Biochemist: An arginine flanked by prolines marks this site on a tyrosine-specific protein phosphatase domain-containing protein from a Candidatus Rokubacteria bacterium.

The target is: MVTIAHPALPPEGRLICGPRPLRPFREGVAALVELGVSTIACLLDDHEMPAELVAAYETAALEIVRFQIPDCGRPASAGALSAFLDDLLLRLRRRETIYLHCVAGLGRTGTVLACLLKTAGAPGDPVGLVRAIYDARALETEEQQRFARTFVPATRPSSAGGASSGRGDRLGAGS

The starting 79-residue minibinder is: MPEEEPSSIFEFIERAAFEGDLEYALREAVRRLEKVRRGEAPPLTEEDFALLRRIVERASSPEERELAERIRRLMEELQ

Co-folded model of the target and the binder:
């Protein structure tokens, strides 16, 4: 497990990336609770997600946010990915500690992390960045690497366009 | 030079096997090896082959031995 440290990420929260918990799930999930995790960002598809793991997450009162990606694959929809990433960034700004995982935490987790860093405004090559700060073997397939490199983040909420400084300053709420 | 920190799927699989989830580890190894054979995952390294040999040696139940034999066949095809 690795806590992701990058200036582009909201400093209020914590993002931790790693593998799926191992059996016995109670102990693996308890370790996440000990680290302060409140939200599971789970990338497993349906056949990879054991019912016992779901029960362990729920018993620990962890919120599960799912975004299913096929193993060794990439997100099917860039728009759905953008919405998921925006939600994760919002949660980080709200001081949540998020555990982002797939099976081993390399391919799919690395792909999503690269896209998340891009969405947060990190410059440069996203594959090289993730490999430097998380895991040197992250983004296992060429398709995953290509997806992360070509992914275009959606527009940022609320501060886009001309509303950023003039929104309420001079609207004259009685001045 | 690879150092000690980068983990592979097979390091995760080996950890699962040794921490009491051997049947799961064997099934995940089969799934990954099938993807490698189809060109859908990166080729195995020498360390991956060594890890797989250690994992298959632990098979004891009939289900585990069937999975281990399937892994051995896939390894031979991929070498």
């Amino acid at each position: 497990m690795v806590t992701i440290a990058h200036p582009a990420l909201p400093p209020e929260g914590r993002l931790i990336c790693g593998p799926r918990p191992l059996r016995p799930f109670r102990e693996g999930v308890a370790a996440l609770v000990e680290l302060g995790v409140s939200t599971i960002a789970c990338l497993l598809d349906d056949h990879e997600m054991p019912a016992e793991l779901v029960a362990a997450y729920e018993t620990a009162a962890l919120e599960i946010v799912r975004f299913q990606i096929p193993d060794c694959g990439r997100p099917a929809s860039a728009g759905a990915l953008s919405a998921f990433l925006d939600d994760l960034l919002l949660r980080l700004r709200r001081r949540e500690t998020i555990y982002l995982h797939c099976v081993a935490g390399l391919g799919r987790t690395g792909t999503v992390l690269a896209c998340l860093l891009k969405t947060a405004g990190a410059p440069g090559d996203p594959v090289g960045l993730v490999r430097a700060i998380y895991d040197a073997r992250a983004l296992e397939t060429e398709e995953q690497q290509r997806f992360a490199r070509t992914f275009v983040p959606a527009t940022r909420p609320s501060s886009a366009g001309g509303a950023s400084s003039g929104r309420g300053d001079r609207l004259g709420a009685g001045s | 030079m690879p150092e000690e920190e980068p983990s592979s799927i097979f390091e995760f699989i080996e950890r699962a096997a040794f921490e009491g989830d051997l049947e799961y580890a064997l099934r995940e190894a089969v799934r990954r090896l099938e993807k490698v054979r189809r060109g859908e995952a990166p080729p195995l390294t020498e360390e991956d082959f060594a890890l797989l040999r250690r994992i298959v040696e632990r098979a004891s139940s009939p289900e585990e031995r069937e999975l281990a034999e399937r892994i051995r066949r896939l390894m031979e095809e991929l070498q």

Structural biologist: That arginine is target R20. All structures and binding effects here are model predictions, not experimental findings.

Biochemist: Tell me what the binder changes F12→Y, A16→L, Y24→E and R32→Y do to affinity.

Structural biologist: They sharply lower predicted affinity. Originally, binder F12 rests against target P19, L22, V103 and A104, while binder R32 forms salt bridges with target D71 and E140. This variant cannot be placed reliably, so the cause is unclear.

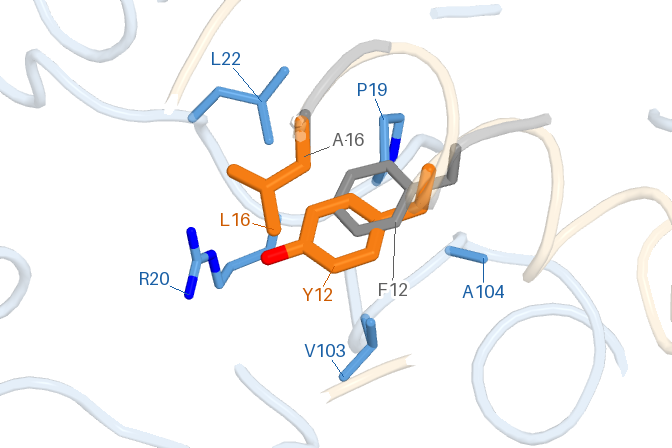
F12→Y and A16→L on the earlier pose, with old side chains gray, new ones orange, and target residues including P19, L22 and V103 blue. Here and below, any dashes link polar atoms that lie close in one sampled model; the text follows the consensus of the predictions, so the two can differ.

Biochemist: What happens to affinity with E4→W and E5→R?

Structural biologist: Predicted affinity rises greatly, making this the running best. Neither glutamate in the binder's opening loop makes steady contact. In a shifted pose, W4 lies against target P19 and L22, while R5 meets target M1 and V2 and pairs with D135. Nonpolar burial and charge pairing may both contribute.

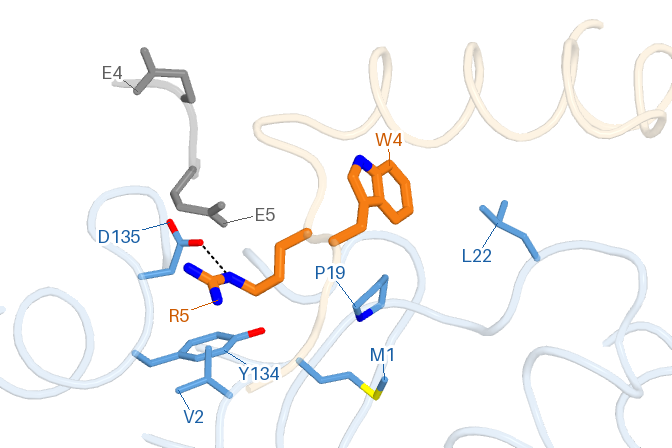
E4→W and E5→R near target P19, L22 and D135, with the old binder overlaid on the new pose.

Biochemist: Is I9→M with K35→E an upgrade?

Structural biologist: No, it's a large predicted downgrade. Methionine adds contact with target A104, but binder K35 loses its hydrogen bond to the backbone of target D71. Glutamate puts a negative charge beside that aspartate, probably repelling it.

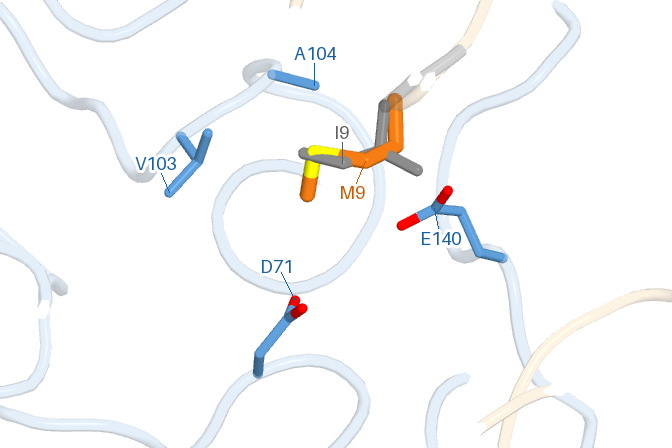
I9→M with target V103 and A104.

Biochemist: Where does the variant with W4→F, E19→D, D21→G and K35→R stand?

Structural biologist: Far behind the running best in predicted binding. Arginine gains a salt bridge to target D71, but glycine gives up the one to target R23, and phenylalanine misses target P19. Their separate effects are unresolved.

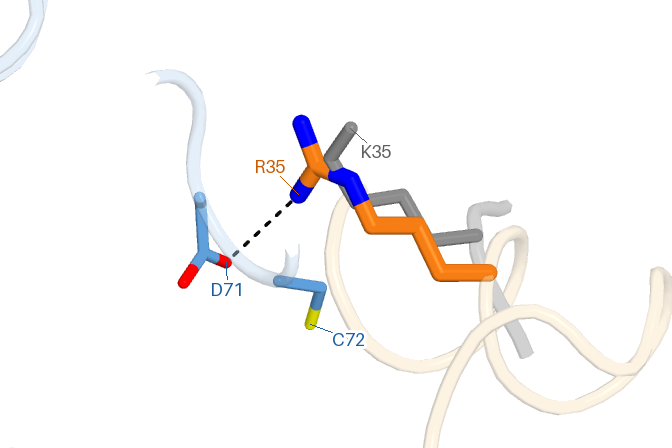
K35→R beside target D71 and C72.

Biochemist: Would D21→N with E40→I hurt the binder's grip?

Structural biologist: Yes, modelled binding weakens greatly. Asparagine trades the salt bridge with target R23 for a backbone hydrogen bond, while binder position 40 remains peripheral. Binder W4 also leaves target P19 and L22, which may contribute.

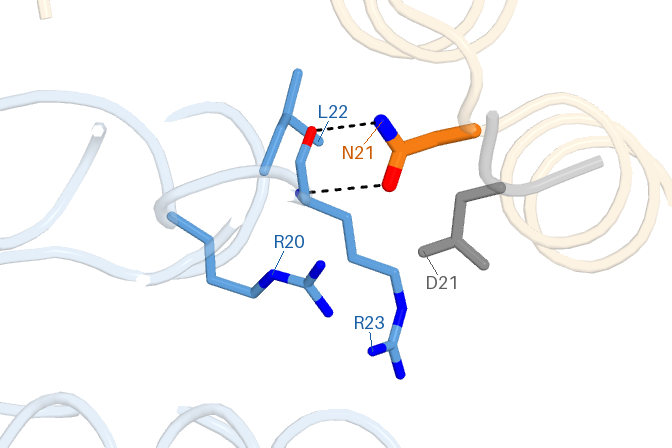
D21→N with target R20, L22 and R23.

Biochemist: Tell me what P2→M and S8→A do to affinity.

Structural biologist: They lower predicted affinity substantially. Alanine settles against target L106 and R137, but methionine loses target M1, binder W4 disengages and binder R5 leaves target V2. A loosened opening loop may outweigh the gains.

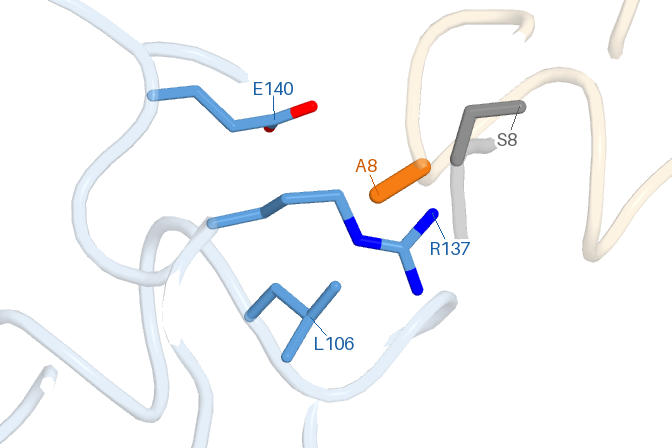
S8→A with target L106, R137 and E140.

Biochemist: What happens with F12→Y and D21→G?

Structural biologist: Predicted affinity holds about steady, so neither change is kept. Tyrosine, in the first helix, adds hydrogen bonds to target R20 and P21, while glycine loses the salt bridge to target R23. The effects may cancel.

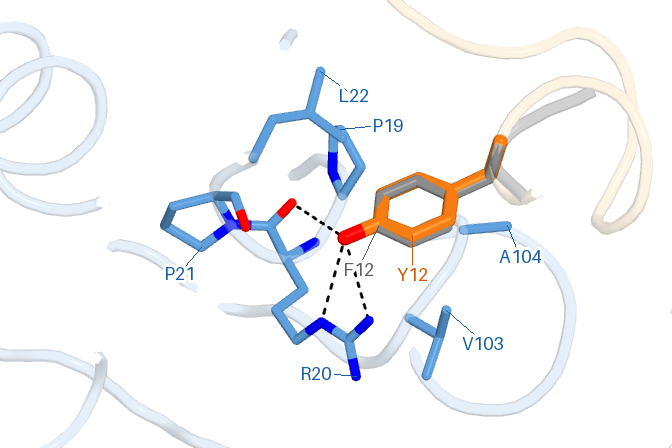
F12→Y among target P19, R20, P21 and L22.

Biochemist: Is S7→D with S8→F an upgrade?

Structural biologist: No, it's a steep predicted downgrade. In the running best, these loop serines sit by target R137, A104 and L106. Phenylalanine might crowd that space, but without a dependable pose this is conjecture.

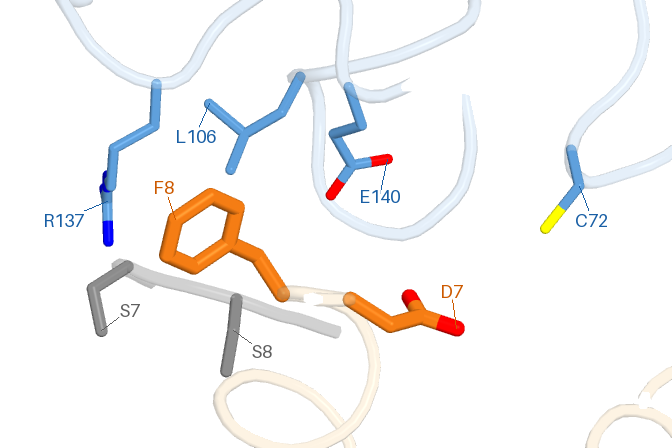
S7→D and S8→F with target L106 and R137.

Biochemist: Where do F12→L, Y24→N, E40→Q and A41→G leave the binder?

Structural biologist: Far behind in predicted binding, with no trustworthy pose. The changes remove aromatic rings that lie against target R20, a plausible cost, since binder E40 and A41 only graze the surface.

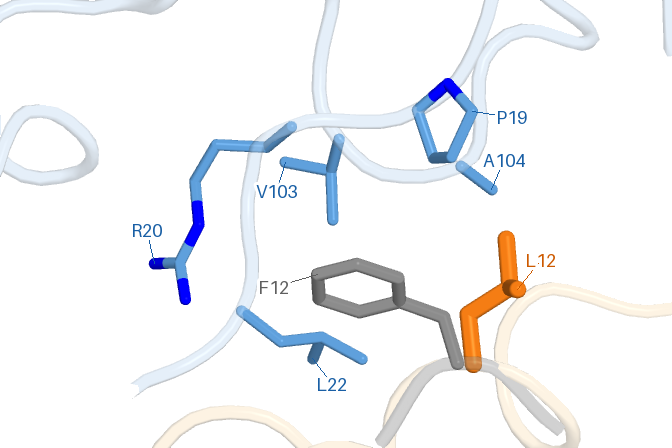
F12→L overlaid on the earlier pose, near target P19, R20 and V103.

Biochemist: Would R5→S with R32→F hurt its grip?

Structural biologist: Yes, predicted binding weakens severely. No reliable pose emerges, but neither replacement can supply the arginines' salt bridges to target D135, D71 and E140, which may explain the loss.

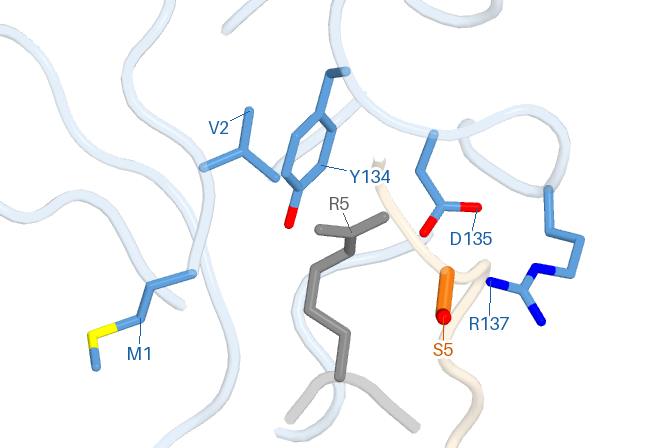
R5→S overlaid on the earlier pose, near target M1, V2 and D135.

Biochemist: Tell me what F12→Y and Y24→F do to affinity.

Structural biologist: They raise predicted affinity, and both carry forward. Binder Y12 keeps the ring's packing, reaches target A104 and hydrogen-bonds to the backbone of target R20 and P21. Its hydroxyl seems suited to this polar edge of a nonpolar patch. Binder F24 stays against target R20 and adds V103, and this time binder D21 is retained.

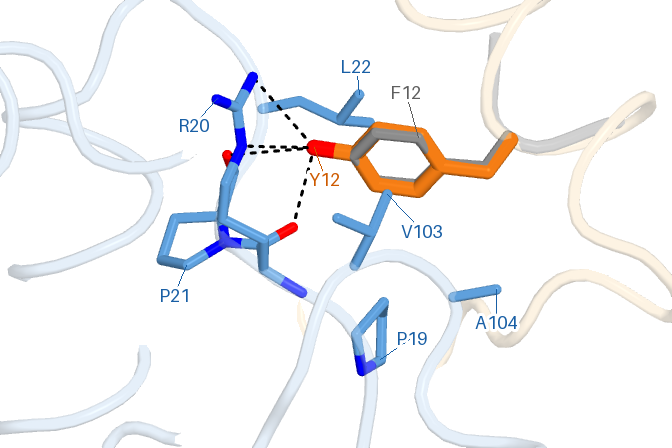
F12→Y with target R20, P21, V103 and A104.

Biochemist: What happens with W4→F, I13→L, F18→E and D21→E?

Structural biologist: Predicted affinity rises, giving a new running best. The longer binder E21 keeps a salt bridge to target R20, loses the one to R23 and reaches F25. Binder F4 holds target L22 but not P19, while binder positions 13 and 18 stay off the interface. No single change can take the credit.

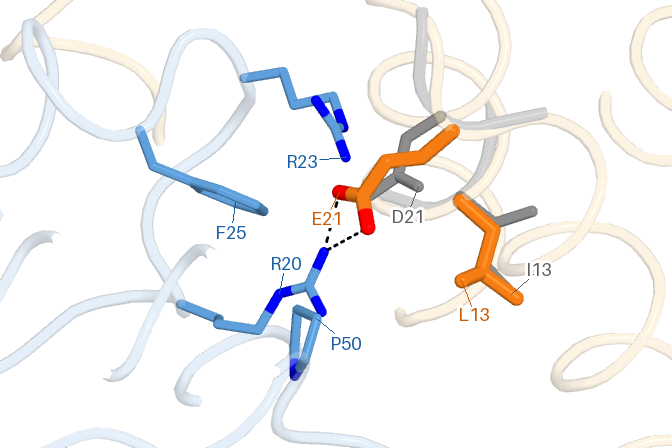
D21→E and I13→L with target R20, R23 and F25.

Biochemist: Is R31→K with R32→V an upgrade?

Structural biologist: No, it's a major predicted downgrade. In the second helix, lysine loses the packing against target H47, and valine abandons target D71, E140 and C72. Losing the salt bridges to those acids is probably costly.

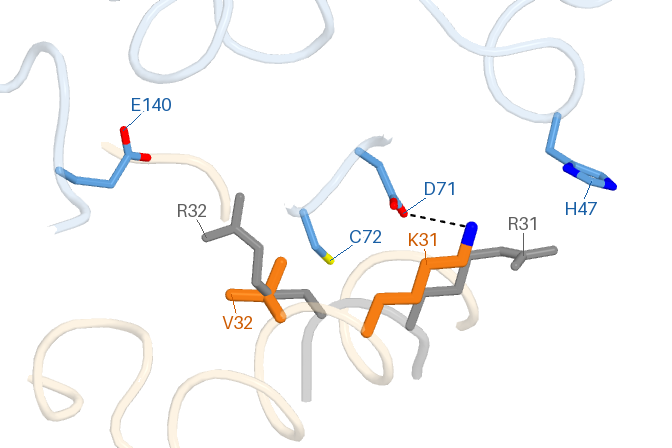
R31→K and R32→V with target H47, D71 and E140.

Biochemist: Where does E21→D with E57→A stand?

Structural biologist: About level in predicted binding, so the running best stays. Aspartate regains the salt bridge to target R23 but loses F25, apparently an even trade. Binder position 57 makes no lasting contact either way.

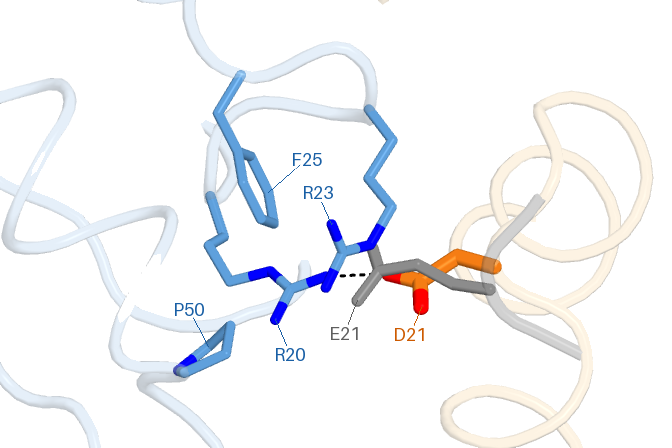
E21→D beside target R20, R23 and F25.

Biochemist: Would E28→S with R32→L hurt binding?

Structural biologist: Yes, it is expected to weaken. Serine drops the hydrogen bond to target H47, and leucine cannot pair with target D71 and E140. Binder R31 picks up target D71, seemingly without fully compensating.

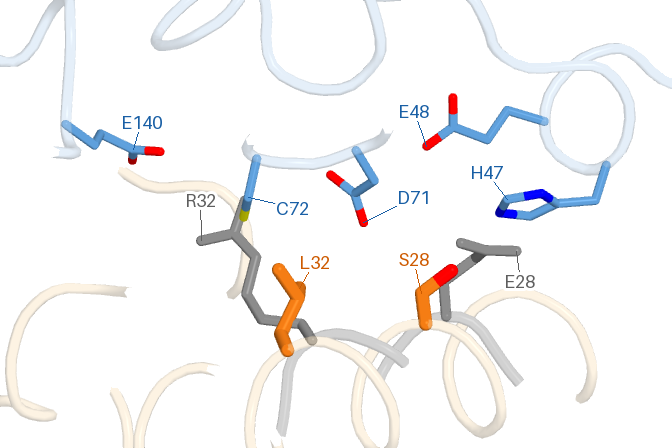
E28→S and R32→L with target H47, D71 and E140.

Biochemist: Tell me what E28→H and R32→N do to affinity.

Structural biologist: They lower predicted affinity. Histidine replaces a like-charge encounter with target E48 by a hydrogen bond, and asparagine hydrogen-bonds to target D71. These apparently fall short of replacing the arginine's salt bridges and the contacts with target H47.

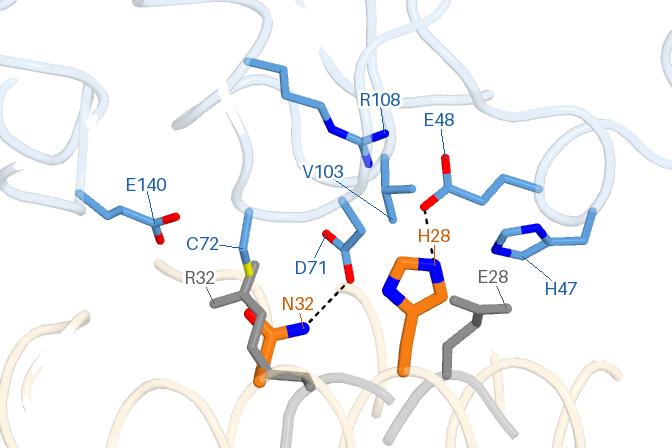
E28→H and R32→N with target H47, E48, D71 and E140.

Biochemist: What happens with P2→E and A41→S?

Structural biologist: Predicted affinity barely moves, and neither is kept. Binder position 2 lets go of target M1, but binder E3 hydrogen-bonds to that residue's backbone, perhaps compensating. Serine, like alanine, only brushes target C72 and T141.

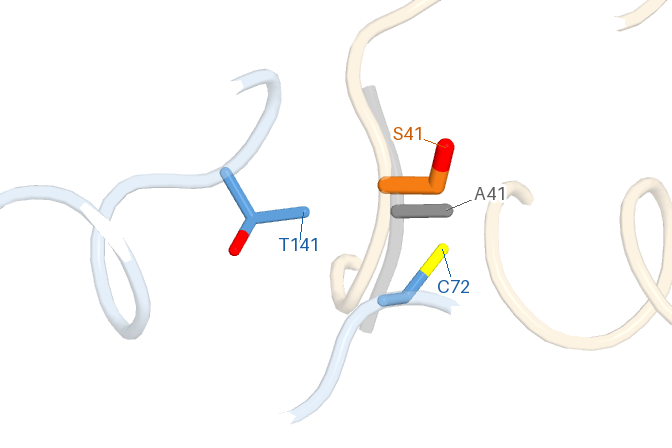
A41→S near target C72 and T141.

Biochemist: Is the variant with P6→F, A16→I, E28→D and E40→I an upgrade?

Structural biologist: No, it's a large predicted downgrade. Binder P6 nestles against target P19 and A104, where phenylalanine may not fit, but there is no credible pose to identify the cause.

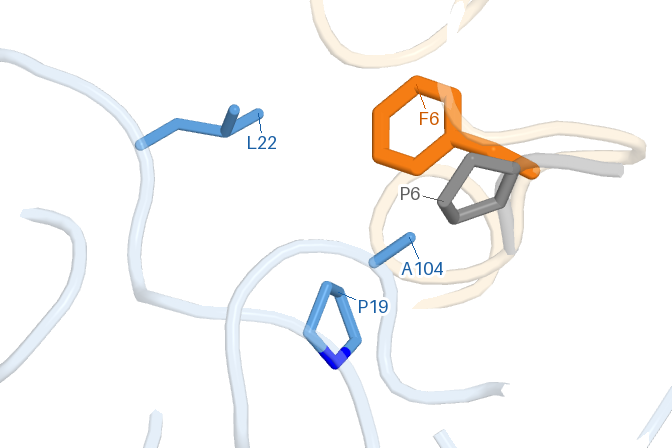
P6→F with target P19, L22 and A104.

Biochemist: Which design is best overall?

Structural biologist: The one carrying E4→F, E5→R, F12→Y, I13→L, F18→E, D21→E and Y24→F. Its predicted binding is far better than the start's, and its interface is confidently modelled.

Its sequence is: MPEFRPSSIFEYLERAAEEGELEFALREAVRRLEKVRRGEAPPLTEEDFALLRRIVERASSPEERELAERIRRLMEELQ

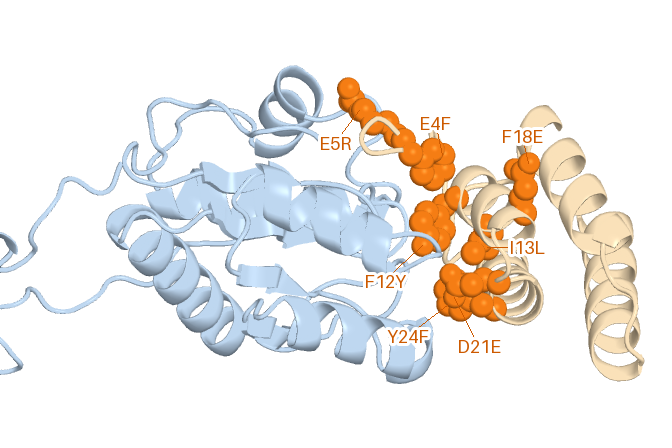
The final complex, with the target pale blue, the binder pale orange and side chains that differ from the start as orange spheres.

Biochemist: What does this target want from a binder?

Structural biologist: The predictions favor aromatic rings at binder positions 4, 12 and 24, around target P19, R20, L22 and V103, with tyrosine at 12 to hydrogen-bond to the backbone. They also favor complementary charges: binder R5 for target D135, an acid at binder 21 for target R20 and R23, and binder R32 for target D71 and E140, with binder K35 nearby.

They argue against replacing binder R32, since every variant that does so falls behind. An acid at binder 35 and bulky rings at binder 6 or 8 also look risky. Because these changes all come with others, each preference remains an inference.